This notebook followed an antibody Fv modelled against the large ribosomal subunit protein bL17 from *Acidithiobacillus ferrooxidans*, a protein that sits in the bacterial ribosome among RNA. The chemical problem was a mixed surface. Histidines, arginines and lysines gave it much positive charge, a few acids interrupted that charge, and between them lay greasy patches built from valine, leucine, methionine and one tyrosine. A binder here had to decide where to offer charge, where to offer rings and where to offer small polar groups. Every structure and every binding outcome described below was computed; none was measured at the bench.

HC is the heavy chain and LC the light chain, and each chain is numbered sequentially from its first residue.

Target, bL17: MRHRKSGKQLNRNSSHRQAMFANMMVSLFHHERIVTTLPKAKELRRFAEPMITLAKEATVAKRRLAFSRLRDRQAVVKLFDDLGPHYLARPGGYLRIVKYGFRAGDNAPLAIVELVDRQTAAAE

Starting design, HC and LC: VH: QVQLKESGPGLVAPSQSLSITCTVSGFSLSSSYVNWVRQPPGKGLEWLGMIGRGDLKFYNSALKSRLSISKDNSKSQVFLKMNSLHTDDTARYYCAREYYNRFDYWGQGTTLTVSS VL: DIQMTQSPASLSASVGETVTITCRASGNVDYGLAWYQQKQGKSPQLLVYYAFKLADGVPSRFSGSGSGTQYSLKINSLQPEDFGSYYCQHAFSYPYTFGGGTKLEIK

Structure prediction before any mutation:
């Protein structure tokens, strides 16, 4: 029986990408709006929306799963105590992605990622 | 109009505790994020901590053992408490509203002097 | 915790010159970066947020740029009212930190 070569390079790329999106999710959940490139915004939504769905039921197992992915205790608290209950009746679509111009230099498309139905517009 | 105003004791002896109040108006504290920042005389800005929606709290890592931030939404007040004061805590203390990753409104600041 | 290294610490320039202030973050802060102006004896005021967006009422001679760990504030055609101190601040994740500041003096 052949032994497969270790998946270290694949796991390293996946682990680095998971860490980047974990940090972006933590920032999004705390601030409720972030700016990034449009491709990262679309991919962030694919990571963040399942986390909000997970938080609709606050069990020990689900809190531990969320922590394993986010690695930030306060983000898990906000997710389960605020965001999950807030979106309980919404079947999905918790994030809005809005085009936000282009980065100087390479002209990369930028986007706002924000939580829907949260703060009303601030007085400014 | 959005406004924040700090009030505190002005002069405090070393080893005592500080309590500074930030009174806000023109926005709802219960759905808002408020940060504390200090500035020693002739020096730069130092972030101290914040209180956000639903009692979200973070503190400056070097100071967190001495800091406590709380609020009273019905009085539109945020409180900064700092224990075990040193002369190095002499500074102007600001509160500021955070709107999506930025401090868009600042109080005028209140000066604390820690001296024997 | 992310540290902000701001340079230069002080800067002298004449009215009409263009100046640039830089900040380096010890980790990626993406577009969670703001700039503040503080005139002598006054509270800080927001100039730039999301690295490049001007706050309301800020003259277009100010501009912010950068991404990742490297950021700049540029002031074109310096005016007498621009002197004071400037601070960058990361706001990507808590805890927040400020850069050390830049004192801008007009010759």

In the starting model, HC R53 formed a salt bridge with target E32, HC N101 hydrogen-bonded to target H31, and LC F92 packed on target N23 and S27. The starting design was the first running best.

The first variant carried one swap, Y to D at HC position 100. This residue sits in CDR-H3, where the tyrosine ring had packed on target R33. The variant came out far behind in the prediction, and the running best stayed as it was. The model placed D100 too uncertainly for its contacts to be read. An acid near an arginine might sound attractive, but the swap also removed the aromatic surface that had covered R33, and that loss probably mattered more.

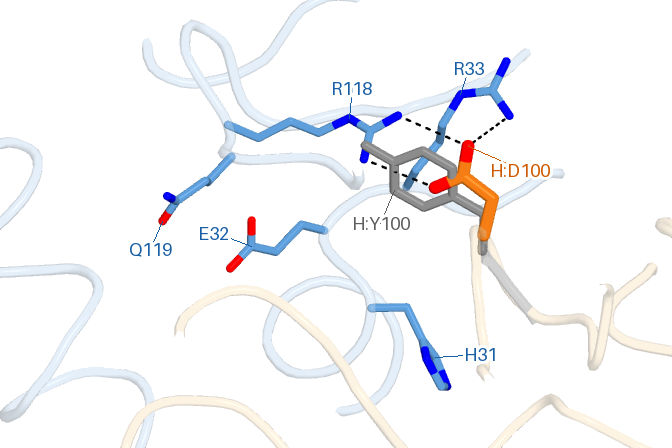
Y to D at HC position 100, with the old side chain gray, the new one orange and target residues H31, E32, R33, R118 and Q119 blue. Only one of the repeated predictions is pictured each time, with dashes for its possible hydrogen bonds; the discussion ignores those that don't recur across predictions.

Next came F to G at LC position 52, in CDR-L2. The phenylalanine had packed on target Y100 and L110. In the prediction this variant, too, came out far behind, so F52 was kept. G52 had no lasting contact with the target. Elsewhere the backbone of HC K57 gained a hydrogen bond to target Q74 and LC Y50 came to pack on target R33, while LC Y31 lost its hydrogen bond to target R103. Glycine has no side chain to cover a greasy patch, which likely outweighed those gains.

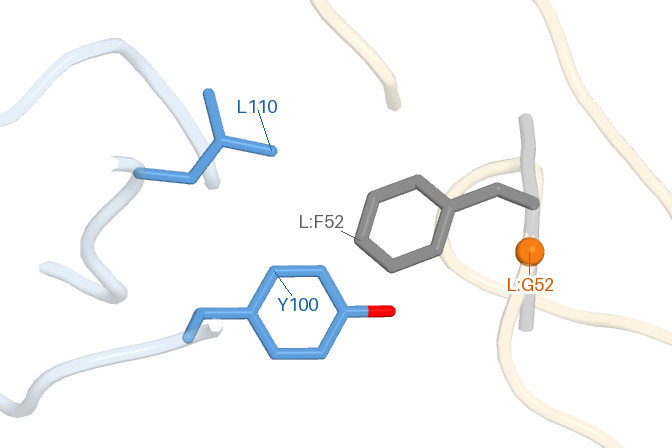
F to G at LC position 52, with target residues Y100 and L110.

The swap after that was R to G at HC position 102, in CDR-H3. The arginine had shown no steady contact with the target. Even so, the variant came out far behind in the prediction, and R102 stayed. The position of G102 could not be modelled with confidence, and the contacts do not explain the size of the drop. Glycine makes a chain more flexible, so a less settled loop is one possible reason.

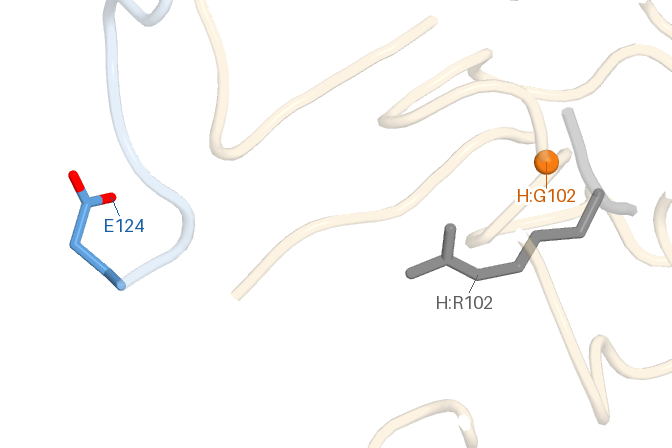
R to G at HC position 102, with target residue E124.

Attention then moved to CDR-L1, with Y to F at LC position 31. The tyrosine had packed on target V35, T36 and L110 and had hydrogen-bonded to target R103. This variant came out ahead in the prediction and became the running best. F31 still packed on V35, T36 and L110, and now on R103 as well. LC S67 took up a hydrogen bond to R103, LC D30 gained one to target T36, and LC F92 reached target M24. Losing the hydroxyl probably cost little because the ring's neighbors include nonpolar V35 and L110, and R103 still had a polar partner.

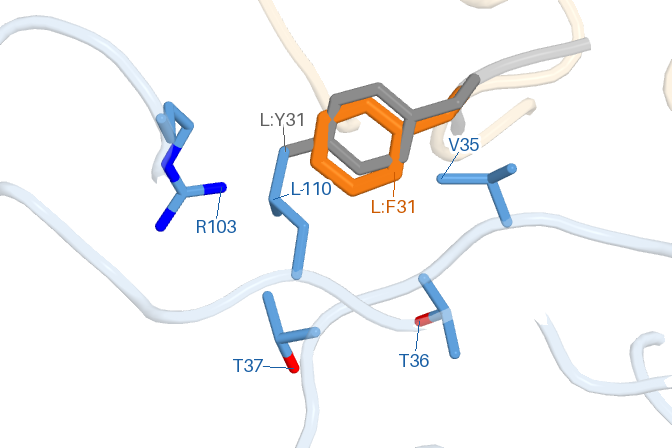
Y to F at LC position 31, with target residues V35, T36, T37, R103 and L110.

On that design, F to Y was tried at HC position 58, in CDR-H2. The phenylalanine had packed on target H30 and Q74. The prediction put the variant level with the running best, so the swap was not carried forward. Y58 hydrogen-bonded to target H30 and D72 and still packed on Q74, but it no longer packed on H30. The new polar contacts may simply have offset the packing that was lost.

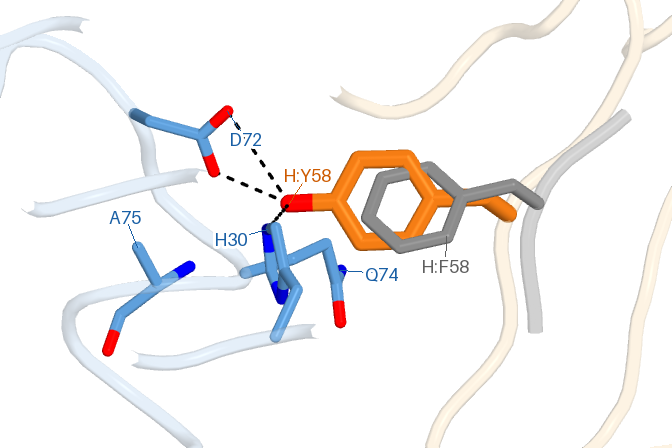
F to Y at HC position 58, with target residues H30, D72, Q74 and A75.

A triple variant followed: Y to N at HC position 100, F to L at LC position 52, and Y to F at LC position 94 in CDR-L3. Before the swaps, HC Y100 had packed on target R33 and LC Y94 on target H30 and H31, while LC F52 had no steady target contact in this running best. Together the three came out far behind in the prediction, and none was kept. No new side chain was placed confidently enough to describe. Two of the swaps removed aromatic rings, which may have contributed, but the variant cannot say which swap did the damage.

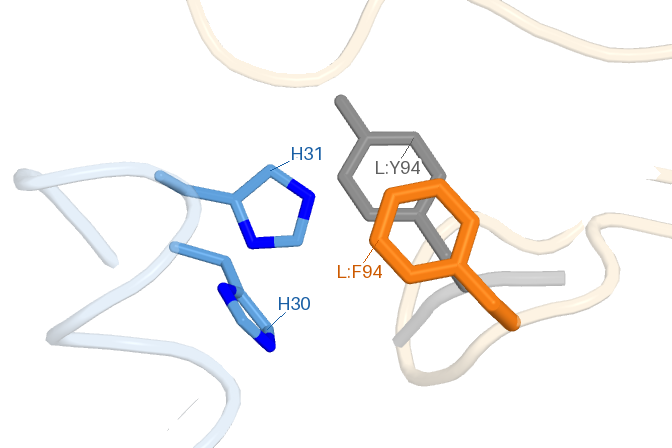
Y to F at LC position 94, the variant laid onto the earlier design's pose, with target residues H30 and H31.

The next swap was N to Y at HC position 101, in CDR-H3. The asparagine had both packed on target H31 and hydrogen-bonded to it. The tyrosine came out far behind in the prediction, and N101 was retained. On paper the new residue was well occupied: Y101 hydrogen-bonded to target S27 and packed on H31 and I34, and the backbone of LC A91 gained a hydrogen bond to H31. What went missing was the side chain's own hydrogen bond to H31. The contacts alone do not account for so large a fall, though tyrosine's much greater bulk may have strained a spot that had held a small residue.

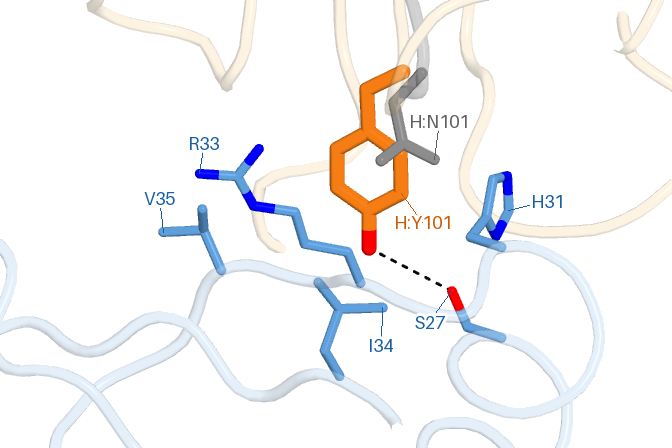
N to Y at HC position 101, with target residues S27, H31, R33, I34 and V35.

Three swaps were then made at once: G to V at HC position 26 in CDR-H1, Y to M at LC position 49 in the framework, and F to S at LC position 92 in CDR-L3. HC G26 had only grazed target A123, and LC Y49 had no lasting contact. LC F92 was much busier, packing on target N23, M24 and S27 while its backbone hydrogen-bonded to S27. The combination came out far behind in the prediction and was dropped. None of the new residues had a trustworthy position. Serine is far smaller than phenylalanine and would cover less of M24, a plausible contribution, but the three effects were not separated.

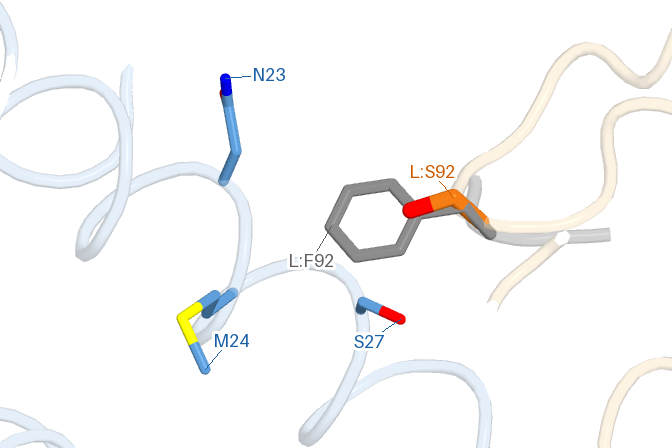
F to S at LC position 92, with target residues N23, M24 and S27.

Another triple variant combined G to N at HC position 26, S to Y at HC position 31, and Y to K at LC position 96. HC G26 had made slight contact with target A123, HC S31 had packed on target A121, and LC Y96 had hydrogen-bonded to target H31. Once more the prediction placed the variant far behind, and the running best was unchanged. The new contacts could not be read reliably. A lysine set among the target's basic residues is a possible liability, but blame cannot be assigned within the group.

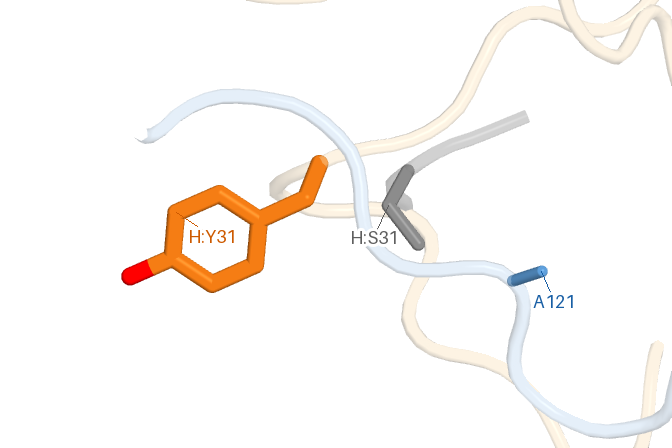
S to Y at HC position 31, with target residue A121.

A single swap in CDR-L1 came next, D to E at LC position 30. The aspartate had packed on target T36 and hydrogen-bonded to it. The glutamate variant came out ahead in the prediction and was carried forward as the new running best. E30 kept the hydrogen bond to T36 and added a salt bridge with target K40, while LC Y50 began to pack on target R33. Glutamate carries the same charge as aspartate on a longer side chain, so better reach toward the lysine is the likely reason.

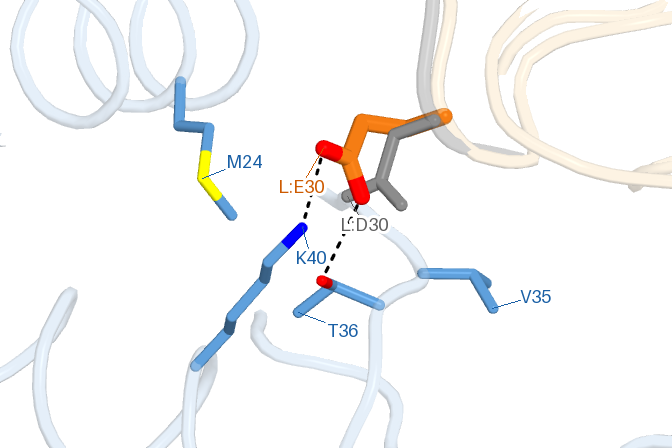
D to E at LC position 30, with target residues M24, V35, T36 and K40.

With E30 in place, F to Y at HC position 58 was tested again. As before, the phenylalanine had packed on target H30 and Q74. This time the variant came out behind in the prediction, and F58 stayed. Y58 packed on both residues and hydrogen-bonded to H30 and D72, so the listed contacts were, if anything, richer. They do not explain the result. Across both tests, the added hydroxyl brought polar contacts but no predicted advantage.

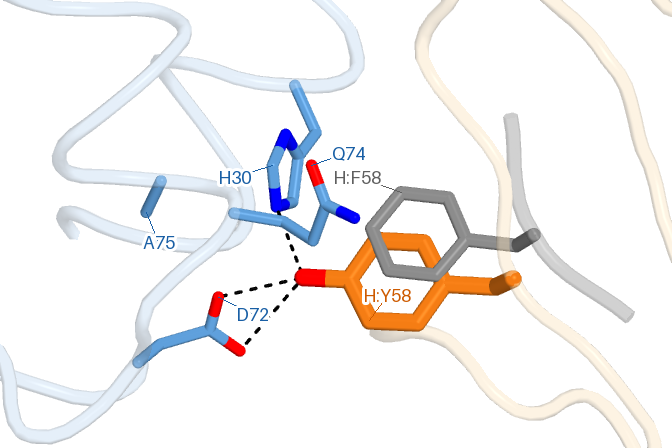
F to Y at HC position 58 on the later design, with target residues H30, D72, Q74 and A75.

Y to F at LC position 94 was then tried by itself. The tyrosine had packed on target H30 and H31. The variant finished level with the running best in the prediction and was not adopted. F94 packed on the same two histidines, and LC E30 additionally came to pack on target M24. Since the ring was kept and the tyrosine's hydroxyl had made no listed contact, near equality is a reasonable result.

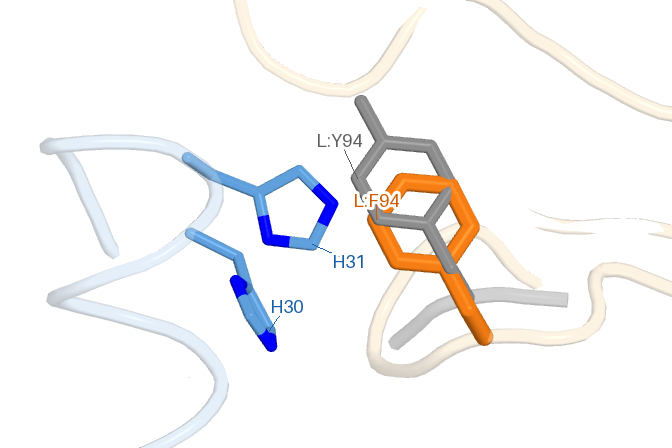
Y to F at LC position 94, with target residues H30 and H31.

The following variant joined G to S at HC position 54, L to M at HC position 56 and S to L at LC position 93. HC G54, in CDR-H2, had no steady contact; its neighbor L56 had just brushed target H30; and LC S93, in CDR-L3, had made only slight contact with target H31. The trio came out ahead in the prediction, and all three swaps entered the running best. S54 now lightly touched target D82, M56 packed on H30, and L93 packed on target N23, V26 and S27. LC E30 also packed on M24, though LC Y50 lost its packing on R33. The larger nonpolar side chain at LC 93 may have helped by covering V26, but the gain belongs to the group.

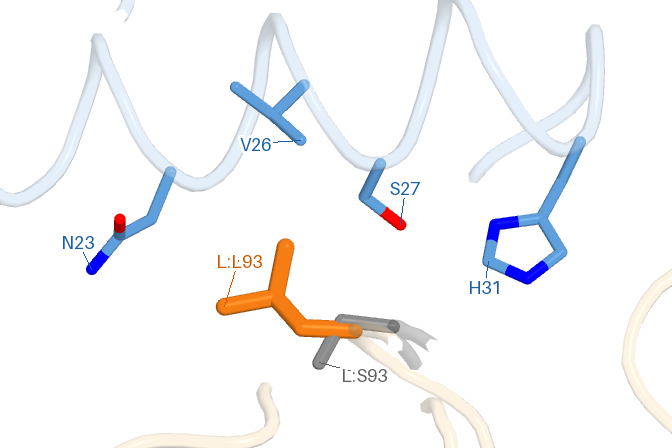
S to L at LC position 93, with target residues N23, V26, S27 and H31.

Two of those positions changed again in a variant with M to N at HC position 56, Y to L at LC position 50 and L to N at LC position 93. M56 had packed on target H30, Y50 on target V35 and Y100, and L93 on target N23, V26 and S27. The variant came out far behind in the prediction, and the running best held. N56 made only slight contact with H30, and L50 kept V35 but lost target Y100. N93 hydrogen-bonded to the backbone of N23 and S27 and packed on S27, but no longer on V26. HC S54 gained a hydrogen bond to D82, whereas LC E30 lost its contacts with M24 and T36, and LC F52 lost target Y100. Less nonpolar and aromatic cover is a likely common thread, with no single swap isolated.

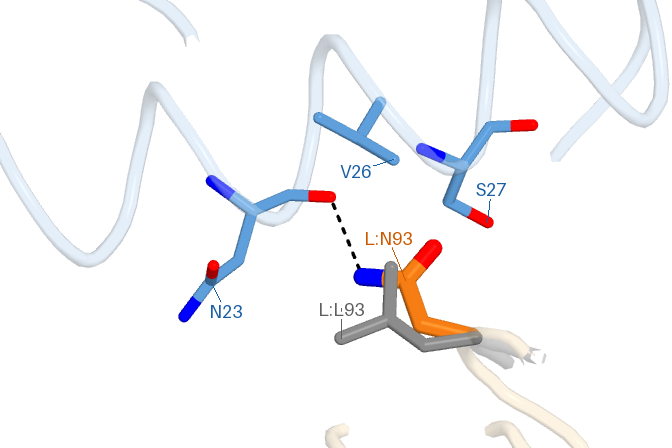
L to N at LC position 93, with target residues N23, V26 and S27.

S to R at HC position 31, in CDR-H1, was examined next. The serine had made slight contact with target T120 and A121. The arginine variant came out level in the prediction, so S31 remained. R31 gained a hydrogen bond to target Q119, apparently too small a change to shift the ranking.

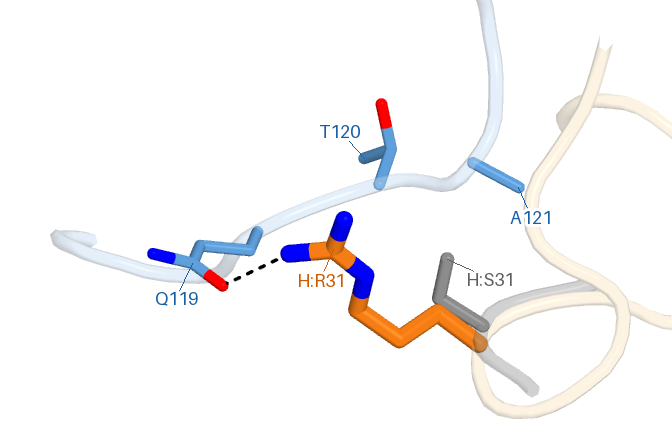
S to R at HC position 31, with target residues Q119, T120 and A121.

One position along, S to D was tried at HC position 32. This serine had only skimmed target A121. Again the prediction showed no real difference, and the swap was left out. D32 had no lasting target contact, and HC R53 lost its side chain's hydrogen bond to the backbone of Q119. With so little contact before or after, position 32 itself probably contributed little.

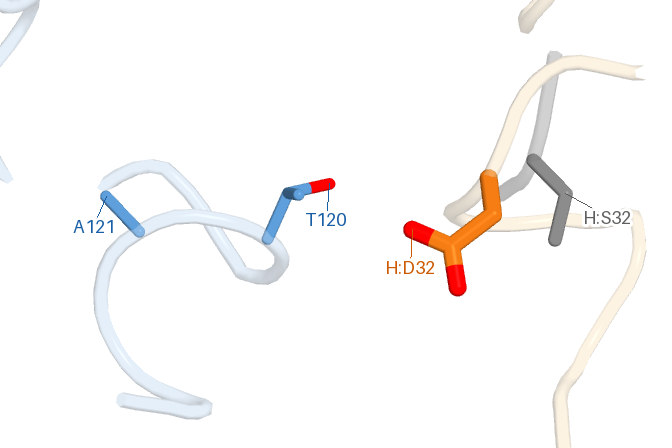
S to D at HC position 32, with target residues T120 and A121.

The next variant had Y to R at HC position 33, also in CDR-H1. The tyrosine had packed on target H30, hydrogen-bonded to its backbone and hydrogen-bonded to target K78. The variant came out about even with the running best in the prediction and was not carried forward. R33 of the HC kept the hydrogen bond to the backbone of H30 but brought its positive charge close to that of K78. HC M56 shifted its packing from H30 to target Q74 and V77, HC Y100 lost T120, and LC F92 lost I34. The retained hydrogen bond and new packing may have balanced the unfavorable charge and the lost contacts.

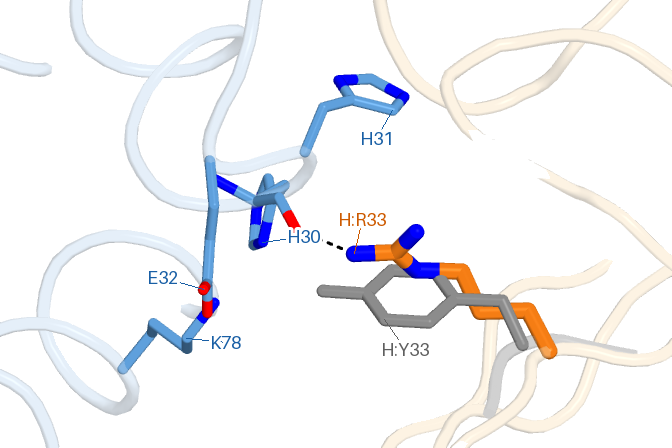
Y to R at HC position 33, with target residues H30, H31, E32 and K78.

The overall best was therefore the design holding S54 and M56 in the HC and E30, F31 and L93 in the LC. It came out far ahead of the starting design in the prediction, with its interface modelled confidently.

Final design, HC and LC: VH: QVQLKESGPGLVAPSQSLSITCTVSGFSLSSSYVNWVRQPPGKGLEWLGMIGRSDMKFYNSALKSRLSISKDNSKSQVFLKMNSLHTDDTARYYCAREYYNRFDYWGQGTTLTVSS VL: DIQMTQSPASLSASVGETVTITCRASGNVEFGLAWYQQKQGKSPQLLVYYAFKLADGVPSRFSGSGSGTQYSLKINSLQPEDFGSYYCQHAFLYPYTFGGGTKLEIK

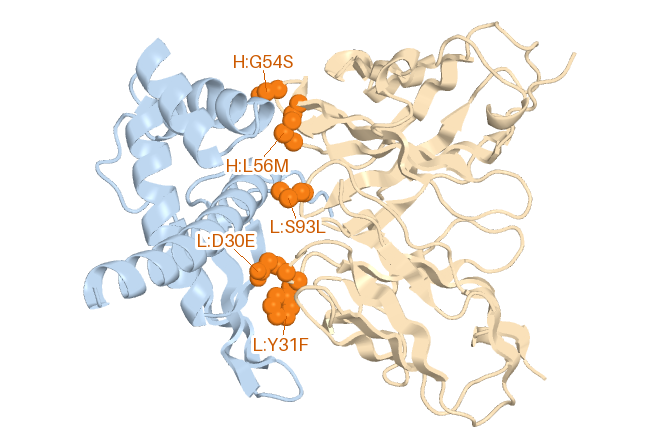
The whole final complex, target pale blue and binder pale orange, with the side chains that differ from the start as orange spheres.

Taken together, the predictions favor a binder that matches each part of this mixed surface separately. Against target V35, L110 and Y100, they favor aromatic rings in the LC: phenylalanine at 31 beat tyrosine, and emptying position 52 was costly. LC 30 is best served by an acid long enough to reach K40 while still bonding T36. Around N23, V26 and S27, leucine at LC 93 looks useful and F92 worth keeping, though both lessons come from grouped swaps. In the HC, an aromatic ring at 100 is favored over R33; aspartate there failed alone, and asparagine failed in company. N101 should stay small and polar beside H31, and F58 needs no hydroxyl. R102 is worth preserving even though its contacts do not show why. Methionine at HC 56 and serine at HC 54 arrived with L93, so their own value is unproven. HC 31, 32 and 33 tolerated the single swaps tried, as did LC 94 when its ring was kept, which makes them weaker levers. The predictions advise against stripping rings from the greasy patches, forcing bulk in at HC 101, and counting a new hydrogen bond as a gain when it replaces cover or fit.